The target was a GrlR family regulatory protein from Achromobacter.

Target sequence: MLNGLWHLVFQVPGDHGGGAVVIDGGKALGGDAACTYIGKITEQDGEVSGELAIRYVNRAFPPLIPQLPNYTVVVIGRLDGKSLKLVGTLPGVPGAPEISITGTKHTDL

Starting nanobody, numbered sequentially: QVQLQESGGGLVQPGGSLRLSCAASGSSISDYWLGWYRQPPGKQREWVATITDDGDTYYADSVKGRFAISRDNAKNTVYLQMNDLKPEDTAVYYCNAARDDEQSWGQGTQVTVSS

Co-folded model of the target and the binder:
């Protein structure tokens, strides 16, 4: 079940990060030390898709994606029990790397 | 809305230097993140460098140590100093300004590195 509180790990070439997100009825709200995440993530037959608006808000922490202060991540992947495995792409950021995203459900809603 | 115009491109030999300028109009750049991107012949546009509104700088690995981005908010201008140029740096170079959900692009300036 996609609804829940998820702990996320993000990986790009040469760097990584982490964050948390609540998914409830296809709405996604979350963040990390540097950024907020707002968007939509839905699931059908184990296939997950969505997009998140990422806002760089806390300048005390360096950005994982240093090209732009705000951007959209489009995600595609699979839900398997309490695990998410996603790939994120950044269509508004030319030349940006793909982001490998793994998630573990911490709490049901 | 900010409008951007690049200048300073040209033909240069390998090992040479160029300084690109990007003049902004219509708005002050002081709240913007400014960047340089490039499109090599037959390739997709790729990121080169960013300077944040606070002045922090970030570079693509392929240019780190050779290129330097800077900004002059009083002149409403962003610069790219390119040193130790290589043939693979040949591209159209584009200036970018980003704030919130707004992005603006310049028209591009050609840089050709050829022996």
């Amino acid at each position: 079940m996609l609804n829940g509180l998820w702990h996320l790990v993000f990986q790009v070439p040469g760097d990584h990060g982490g964050g948390a997100v609540v998914i409830d009825g296809g709405k996604a709200l979350g963040g990390d030390a540097a950024c907020t995440y707002i968007g939509k993530i839905t699931e059908q037959d184990g296939e997950v898709s969505g997009e998140l608006a990422i806002r760089y808000v806390n300048r005390a922490f360096p950005p994982l994606i240093p090209q732009l202060p705000n951007y959209t991540v489009v995600v595609i992947g699979r839900l398997d029990g309490k695990s998410l495995k996603l790939v994120g792409t950044l269509p508004g950021v030319p030349g940006a790397p793909e982001i490998s995203i793994t998630g573990t459900k911490h709490t049901d809603l | 809305q900010v409008q951007l115009q690049e200048s300073g491109g040209g033909l240069v030999q390998p090992g040479g230097s160029l300084r690109l300028s990007c003049a902004a109009s219509g708005s002050s750049i002081s709240d913007y993140w400014l960047g340089w991107y490039r499109q090599p012949p037959g390739k997709q546009r790729e990121w080169v460098a960013t300077i944040t509104d606070d002045g922090d700088t970030y570079y693509a690995d392929s240019v780190k140590g050779r290129f330097a981005i800077s900004r002059d908010n009083a002149k409403n201008t962003v610069y790219l100093q390119m040193n130790d140029l290589k043939p693979e740096d040949t591209a159209v170079y584009y200036c970018n300004a980003a704030r919130d959900d707004e992005q603006s692009w310049g028209q591009g300036t050609q840089v050709t590195v050829s022996s």

Every structure and outcome here reflects a computational prediction, not a lab measurement.

## Variant 1: W33Y, T50V

When W33Y and T50V were introduced into the binder, predicted binding weakened sharply. In the starting baseline, W33 in CDR1 lay against target Y56, Q67, L68 and P69, while T50 in CDR2 hydrogen-bonded to the target's Q67 backbone. Valine cannot make that bond, and tyrosine changes the ring's shape and polarity. With no reliable pose, either could have been responsible.

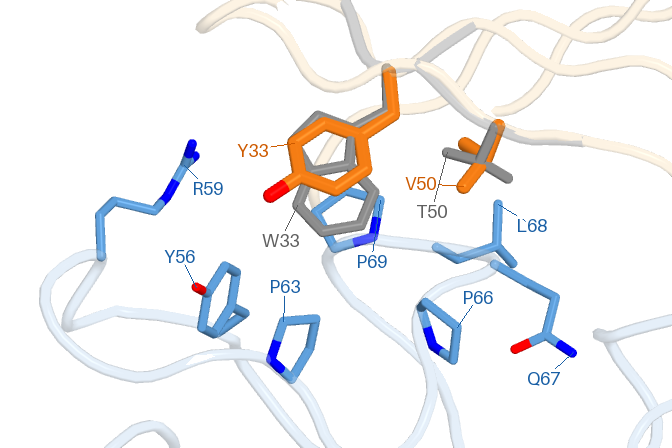
W33Y and T50V overlaid on the baseline pose near target Y56 and Q67, with old side chains gray, new ones orange and target residues blue. Dashes in these pictures mark polar contacts in a single prediction; the text follows the consensus of the predictions, so the two can differ.

## Variant 2: D53W, D101Q

My read on D53W with D101Q: probably a large loss in predicted affinity. Binder D53 in CDR2 had formed a salt bridge with target R59, and binder D101 in CDR3 another with target R55. Removing both charges may explain why the variant found no convincing placement, though tryptophan's bulk could also have mattered.

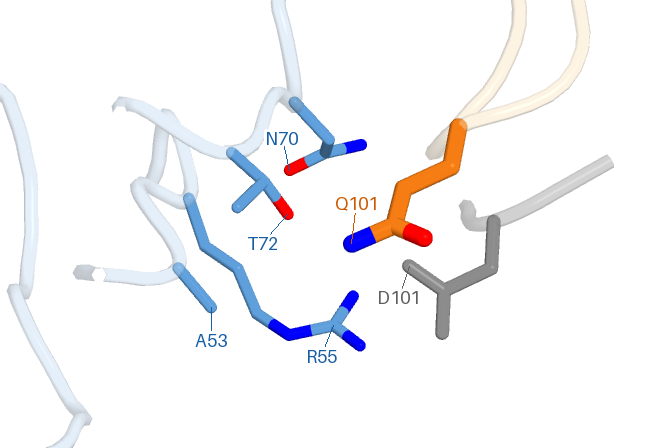
D101Q near target R55 and N70.

## Variant 3: Y58F, Q103L

With Y58F and Q103L, we saw much looser predicted binding. Binder Y58 in CDR2 had rested on target P63 and P66, while Q103 in CDR3 touched target L68 and hydrogen-bonded to the G92 backbone. Both mutations removed polar groups, but the modelled complex was too uncertain to show which mattered.

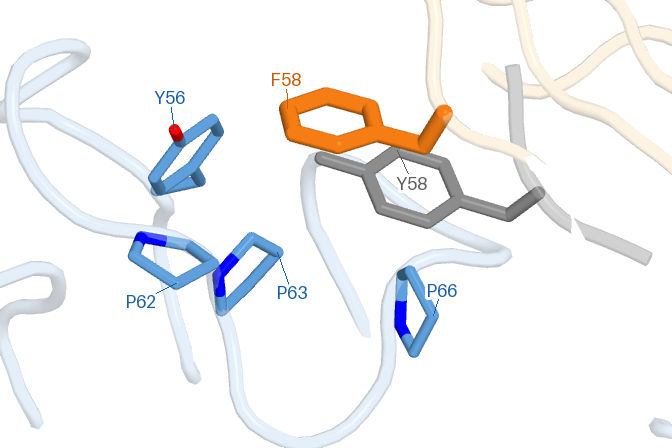
Y58F beside target Y56, P62, P63 and P66.

## Variant 4: W33L, N96F

W33L and N96F rendered the binder far less potent in predicted binding, with no dependable pose. Leucine gave up the broad ring that had covered target Y56 and Q67 through P69. Binder N96 in CDR3 had only grazed target L68, and phenylalanine may have been too large there.

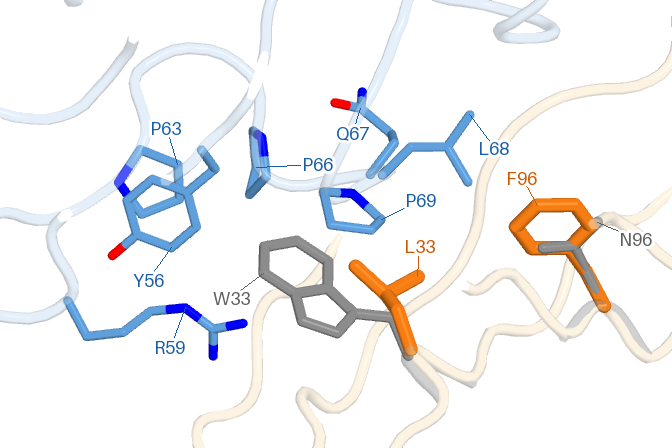
W33L and N96F overlaid on the baseline pose near target Y56, L68 and P69.

## Variant 5: T50I, A98G

When T50I and A98G went in, predicted binding fell steeply and the pose became unreliable. Like valine earlier, isoleucine lacked the hydroxyl for bonding to target Q67. Binder A98 in CDR3 had lightly touched target L68 and P69; glycine removed its methyl and may have loosened the loop.

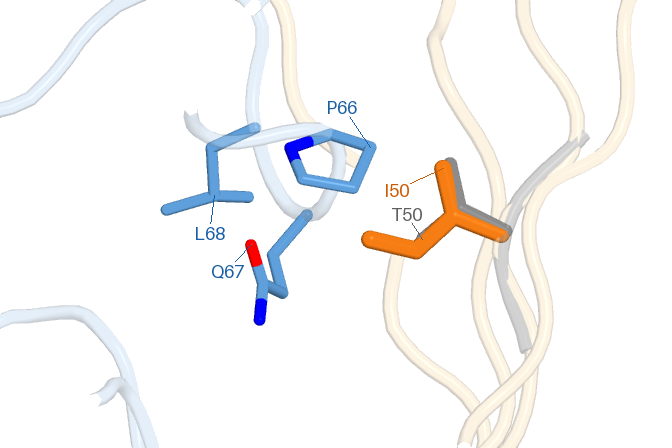
T50I overlaid on the baseline pose beside target P66, Q67 and L68.

## Variant 6: D54S, D100N

My read on D54S with D100N: probably no real difference in predicted affinity, so the baseline stayed. In CDR2, serine gave up a salt bridge to target R59. In CDR3, N100 kept the hydrogen bond to target N70, which used the binder's backbone. Binder W33 gained contact with target P66, while binder T50 lost its bond to target Q67. Neither lost interaction appeared essential here.

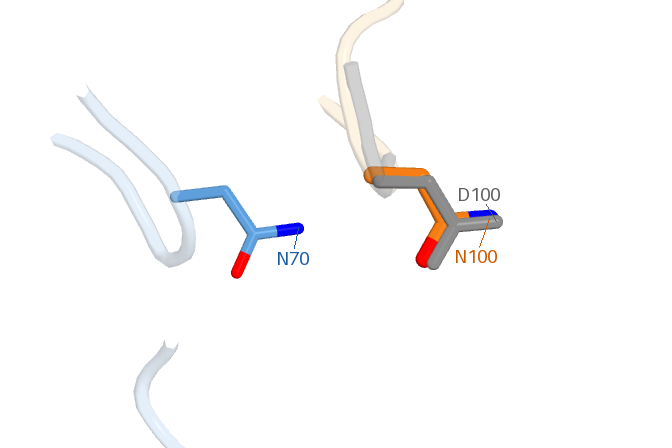
D100N next to target N70.

## Variant 7: R99N, D100Y

With R99N and D100Y in CDR3, we saw tighter predicted binding, and both entered the baseline. Binder Y100 kept the backbone bond to target N70, packed against R55, P69 and N70, and added a hydrogen bond to the target's Y56 backbone. Binder A98 also settled onto target P69.

These gains apparently outweighed losing two links, from binder D101 to target R55 and from binder Q103 to target G92. Position 99 went from no steady contact to only a glancing one, so tyrosine was the likelier contributor, although it was not tested alone.

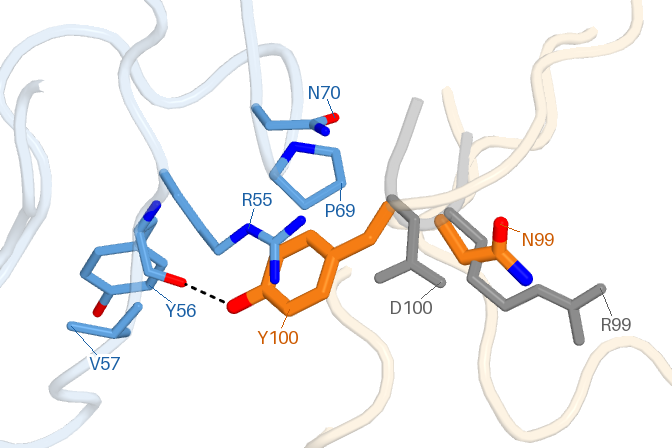
D100Y and R99N near target R55, Y56, P69 and N70.

## Variant 8: N99S, Y100F

N99S and Y100F made the nanobody a much weaker predicted binder. S99 brushed the target just as asparagine had. F100 retained the ring packing but lost the bond to the target's Y56 backbone, suggesting that the tyrosine hydroxyl mattered. Contacts with target R59 also shifted: binder W33 gained packing there and binder D54 lost its salt bridge.

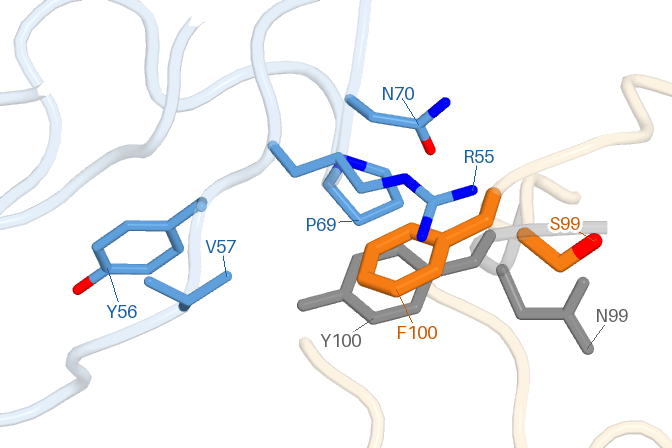
Y100F and N99S near target R55, Y56, P69 and N70.

## Variant 9: Y58W, A98P

When Y58W and A98P were introduced, predicted binding weakened greatly, leaving no trustworthy pose. Binder Y58 had lain against target P63 and P66, and binder A98 against target P69. Tryptophan may have crowded the first site, or proline may have distorted the CDR3 backbone.

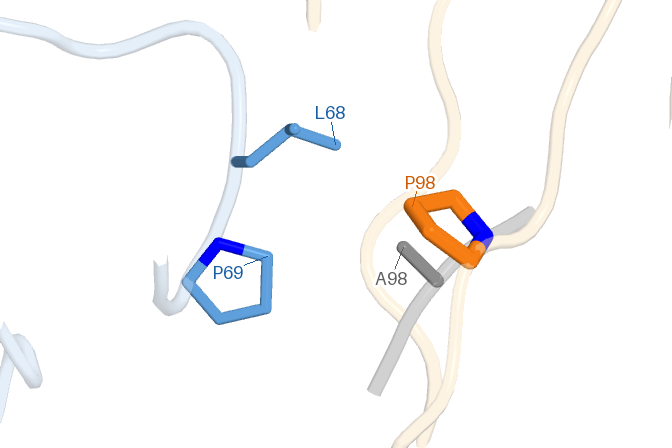
A98P overlaid on the baseline pose beside target L68 and P69.

## Variant 10: Y58W, Y100W

My read on Y58W with Y100W: probably a major drop in predicted affinity. The variant could not be placed reliably. Both positions stayed aromatic, so a ring alone seemed insufficient. Tryptophan is larger than tyrosine and lacks the hydroxyl that binder Y100 had offered to the target's Y56 backbone.

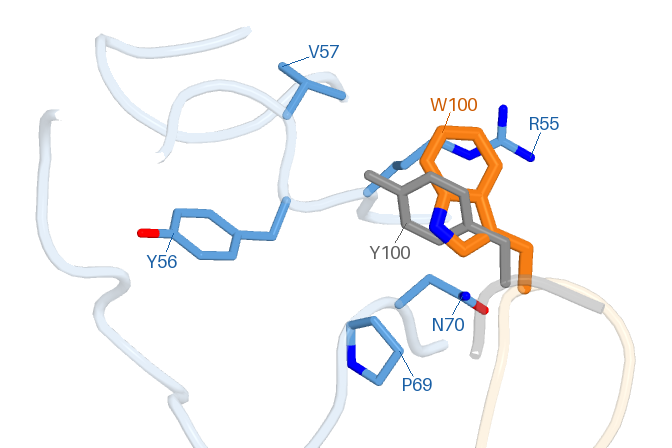
Y100W among target R55, Y56, P69 and N70.

## Variant 11: D54M, A98N

With D54M and A98N, we saw far looser predicted binding. Binder M54 traded the salt bridge with target R59 for packing, and N98 reached target L68 as well as P69. Binder N99 gained a backbone bond to target N70, while binder Q103 left target L68. These contacts did not readily explain so large a loss, though placing a polar amide against nonpolar residues may have been costly.

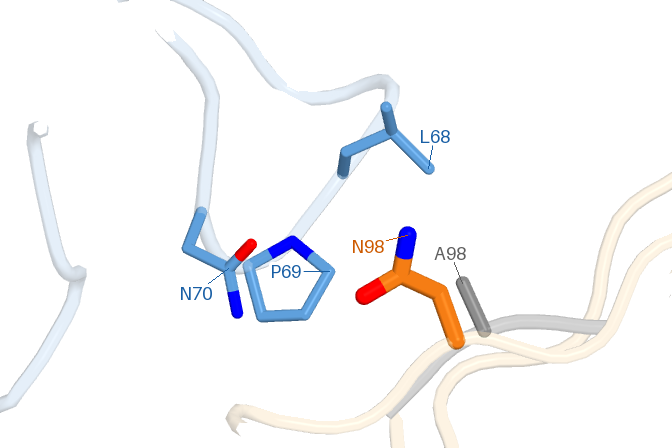
A98N beside target L68, P69 and N70.

## Variant 12: W33F, D56Y

W33F and D56Y rendered the binder more potent in predicted binding, and both were carried into the baseline. The smaller F33 still met target Y56, L68 and P69, exchanging Q67 for R59. In CDR2, binder D56 had made no steady contact, whereas its tyrosine replacement lay against target R59 and A60.

Nearby, binder T50 gained packing on target Q67, and binder Y58 hydrogen-bonded to target Y56 while leaving P63. Binder D54 switched from a salt bridge to packing on target R59, and binder Q103 lost target L68. Arginine's flat head and aliphatic stem both suit aromatic neighbors, which may explain the pair's benefit.

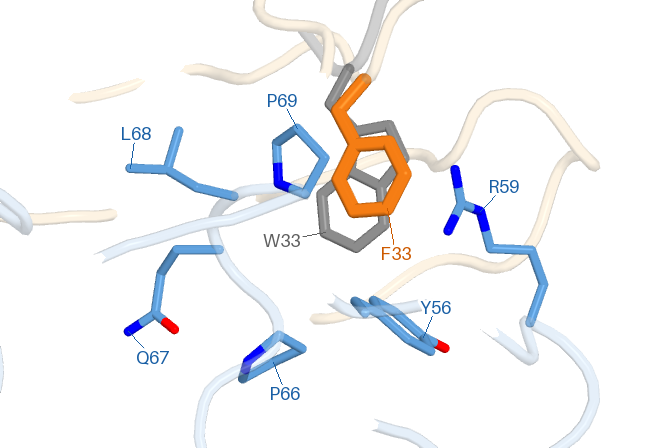
W33F among target Y56, R59, Q67, L68 and P69.

## Variant 13: D53G, Y100F

When D53G and Y100F went in, predicted binding dropped sharply, and no clear pose emerged. Glycine removed the remaining salt bridge to target R59. Phenylalanine removed the hydroxyl of binder Y100, which in this baseline bonded to both R59 and the Y56 backbone of the target. The pair probably stripped away too much polar anchoring.

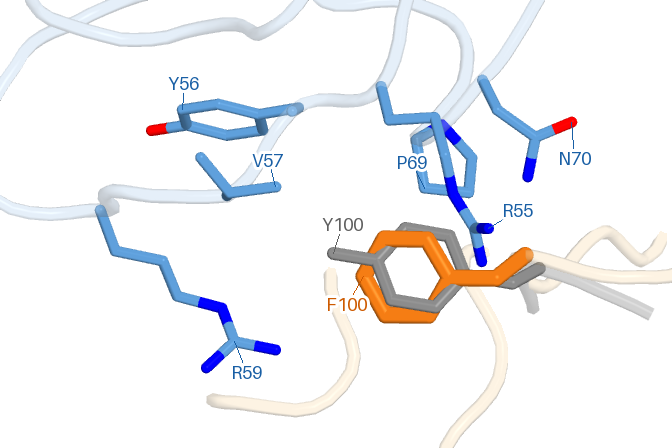
Y100F near target R55, Y56, R59 and N70.

## Variant 14: F33W, A98V

My read on F33W with A98V: probably a large loss in predicted affinity. W33 regained target Q67, V98 added target L68, and binder D54 recovered its salt bridge. However, binder T50 lost both its bond and its packing with target Q67, and binder Y56 left target A60. The larger side chains may have nudged CDR2 out of register.

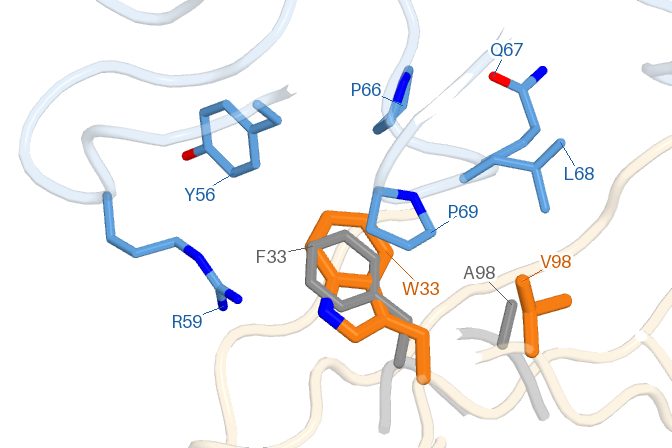
F33W and A98V near target R59, Q67, L68 and P69.

## Variant 15: F33S, D54H

With F33S and D54H, we saw much looser predicted binding and no credible pose. Serine was probably too small to replace a ring touching target Y56, R59, L68 and P69. Histidine also removed a negative charge beside target R59, so the two effects could not be separated.

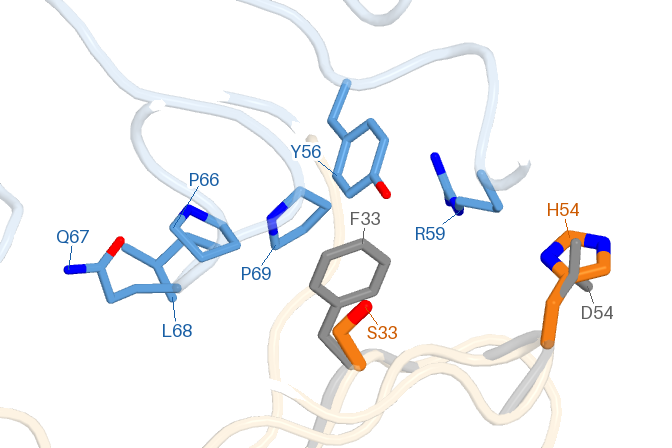
F33S and D54H overlaid on the baseline pose near target Y56, R59 and L68.

## Variant 16: F33Y, Y58W

F33Y and Y58W left the binder far weaker in the prediction, with its placement unresolved. Tyrosine added a hydroxyl where F33 had packed near target L68 and P69. Tryptophan replaced a side chain that had bonded to target Y56 and rested on P62 and P66. Both mutations had appeared in earlier losses, though never alone.

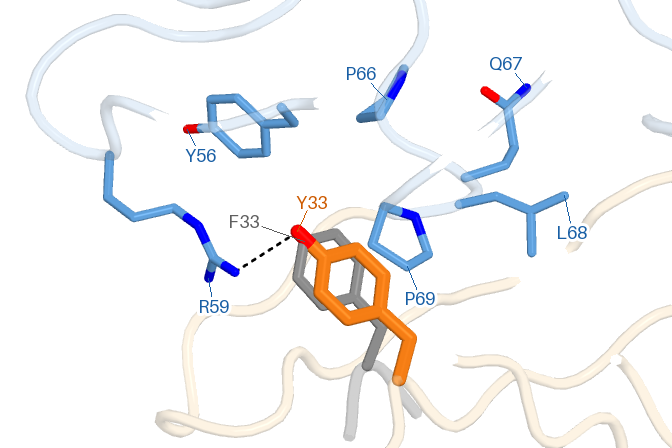
F33Y among target Y56, R59, L68 and P69.

## Variant 17: F33W, Y100D

When F33W and Y100D restored two starting residues, predicted binding weakened greatly. Binder D100 formed a salt bridge with target R55 but gave up the tyrosine's packing and hydrogen bonds. W33 regained target Q67, while at target R59, binder D54 recovered its salt bridge and binder Y56 lost contact. The added charge pairs apparently could not compensate.

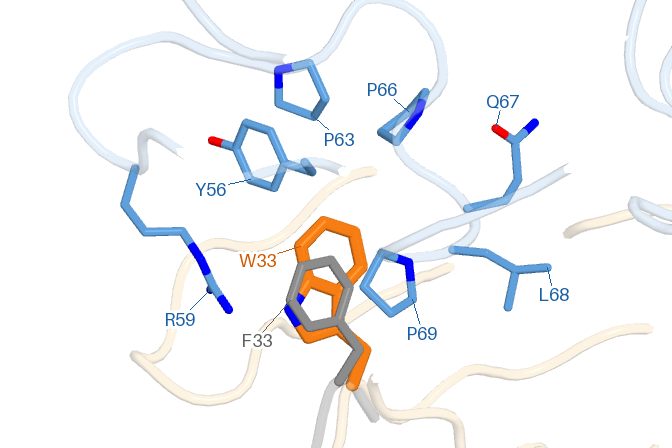
F33W near target Y56, R59, Q67 and P69.

## Variant 18: Y100D, E102D

My read on Y100D with E102D: probably a steep fall in predicted affinity. Binder position 102 in CDR3 had no lasting target contact before or after, which pointed toward position 100. Aspartate there paired with target R55 and bonded to N70, but no longer reached target Y56, R59 or P69. Binder Y56 also slipped off target A60.

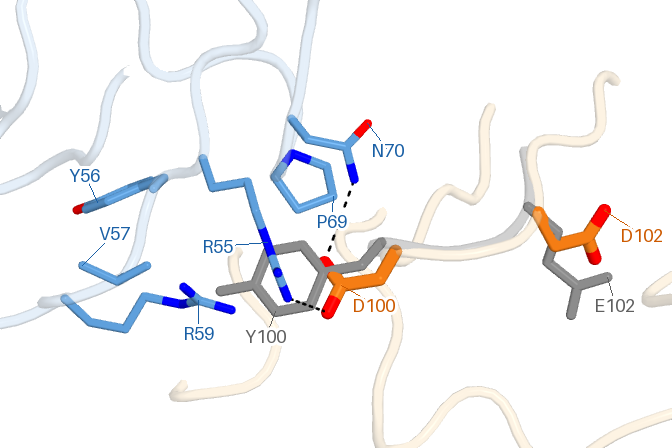
Y100D and E102D with target R55, Y56, R59, P69 and N70.

## Variant 19: A98V, Y100Q

With A98V and Y100Q, we saw far looser predicted binding. V98 again added target L68, but Q100 managed only a hydrogen bond to target R55. Binder T50 lost its bond to target Q67, and framework Y37 lost target P94. A flexible amide seemed a poor substitute for the tyrosine ring, although valine may have shared the blame.

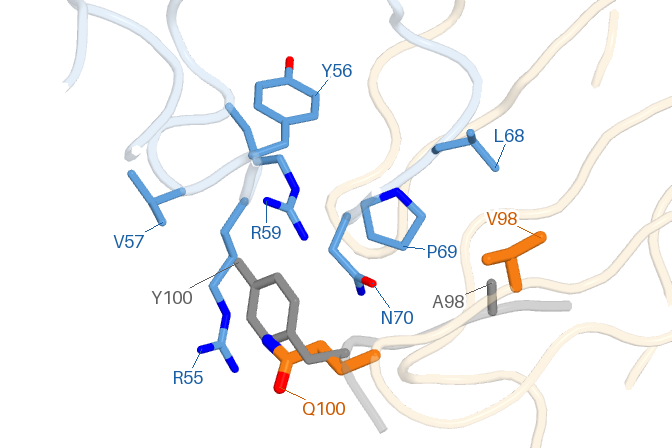
Y100Q and A98V near target R55, L68, P69 and N70.

## The resulting design

The best design was variant 12, carrying W33F, D56Y, R99N and D100Y. Its predicted binding was far better than the starting nanobody's, with a confidently modelled interface.

Final sequence: QVQLQESGGGLVQPGGSLRLSCAASGSSISDYFLGWYRQPPGKQREWVATITDDGYTYYADSVKGRFAISRDNAKNTVYLQMNDLKPEDTAVYYCNAANYDEQSWGQGTQVTVSS

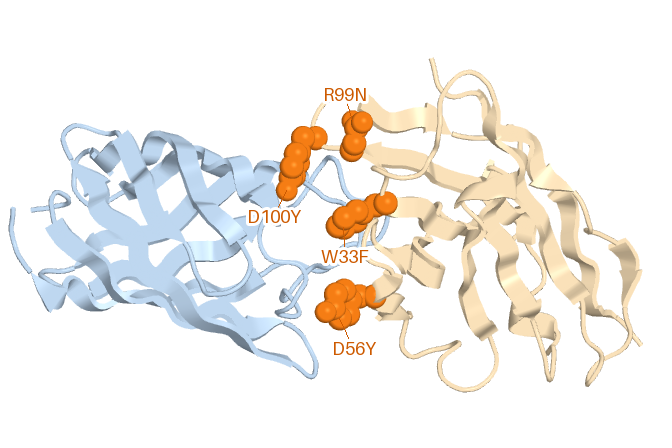
The whole final complex, with the target pale blue, the binder pale orange and side chains that differ from the start as orange spheres.

## What this target wanted

The predictions favored aromatic rings fitted around target R55, Y56, R59 and the P66 to N70 stretch. The clearest preference was tyrosine at binder position 100, combining packing with hydrogen bonds. They also favored binder F33 and Y56 together against target R59, and retained binder Y58 against the target's prolines.

In support, the best binder kept acidic D53 for target R59, the T50 hydroxyl for the target's Q67 backbone, and small A98 against target P69. Framework W47 covered target P66 and Q67, while framework Y37 and W105 met target P94. A salt bridge from binder position 54 appeared dispensable.

The predictions disfavored variants that replaced binder Y100 or D53, put leucine, serine or tyrosine at 33, put tryptophan or phenylalanine at 58, made 50 purely hydrophobic, or changed A98. Because mutations always came in pairs, these are patterns across variants rather than isolated effects.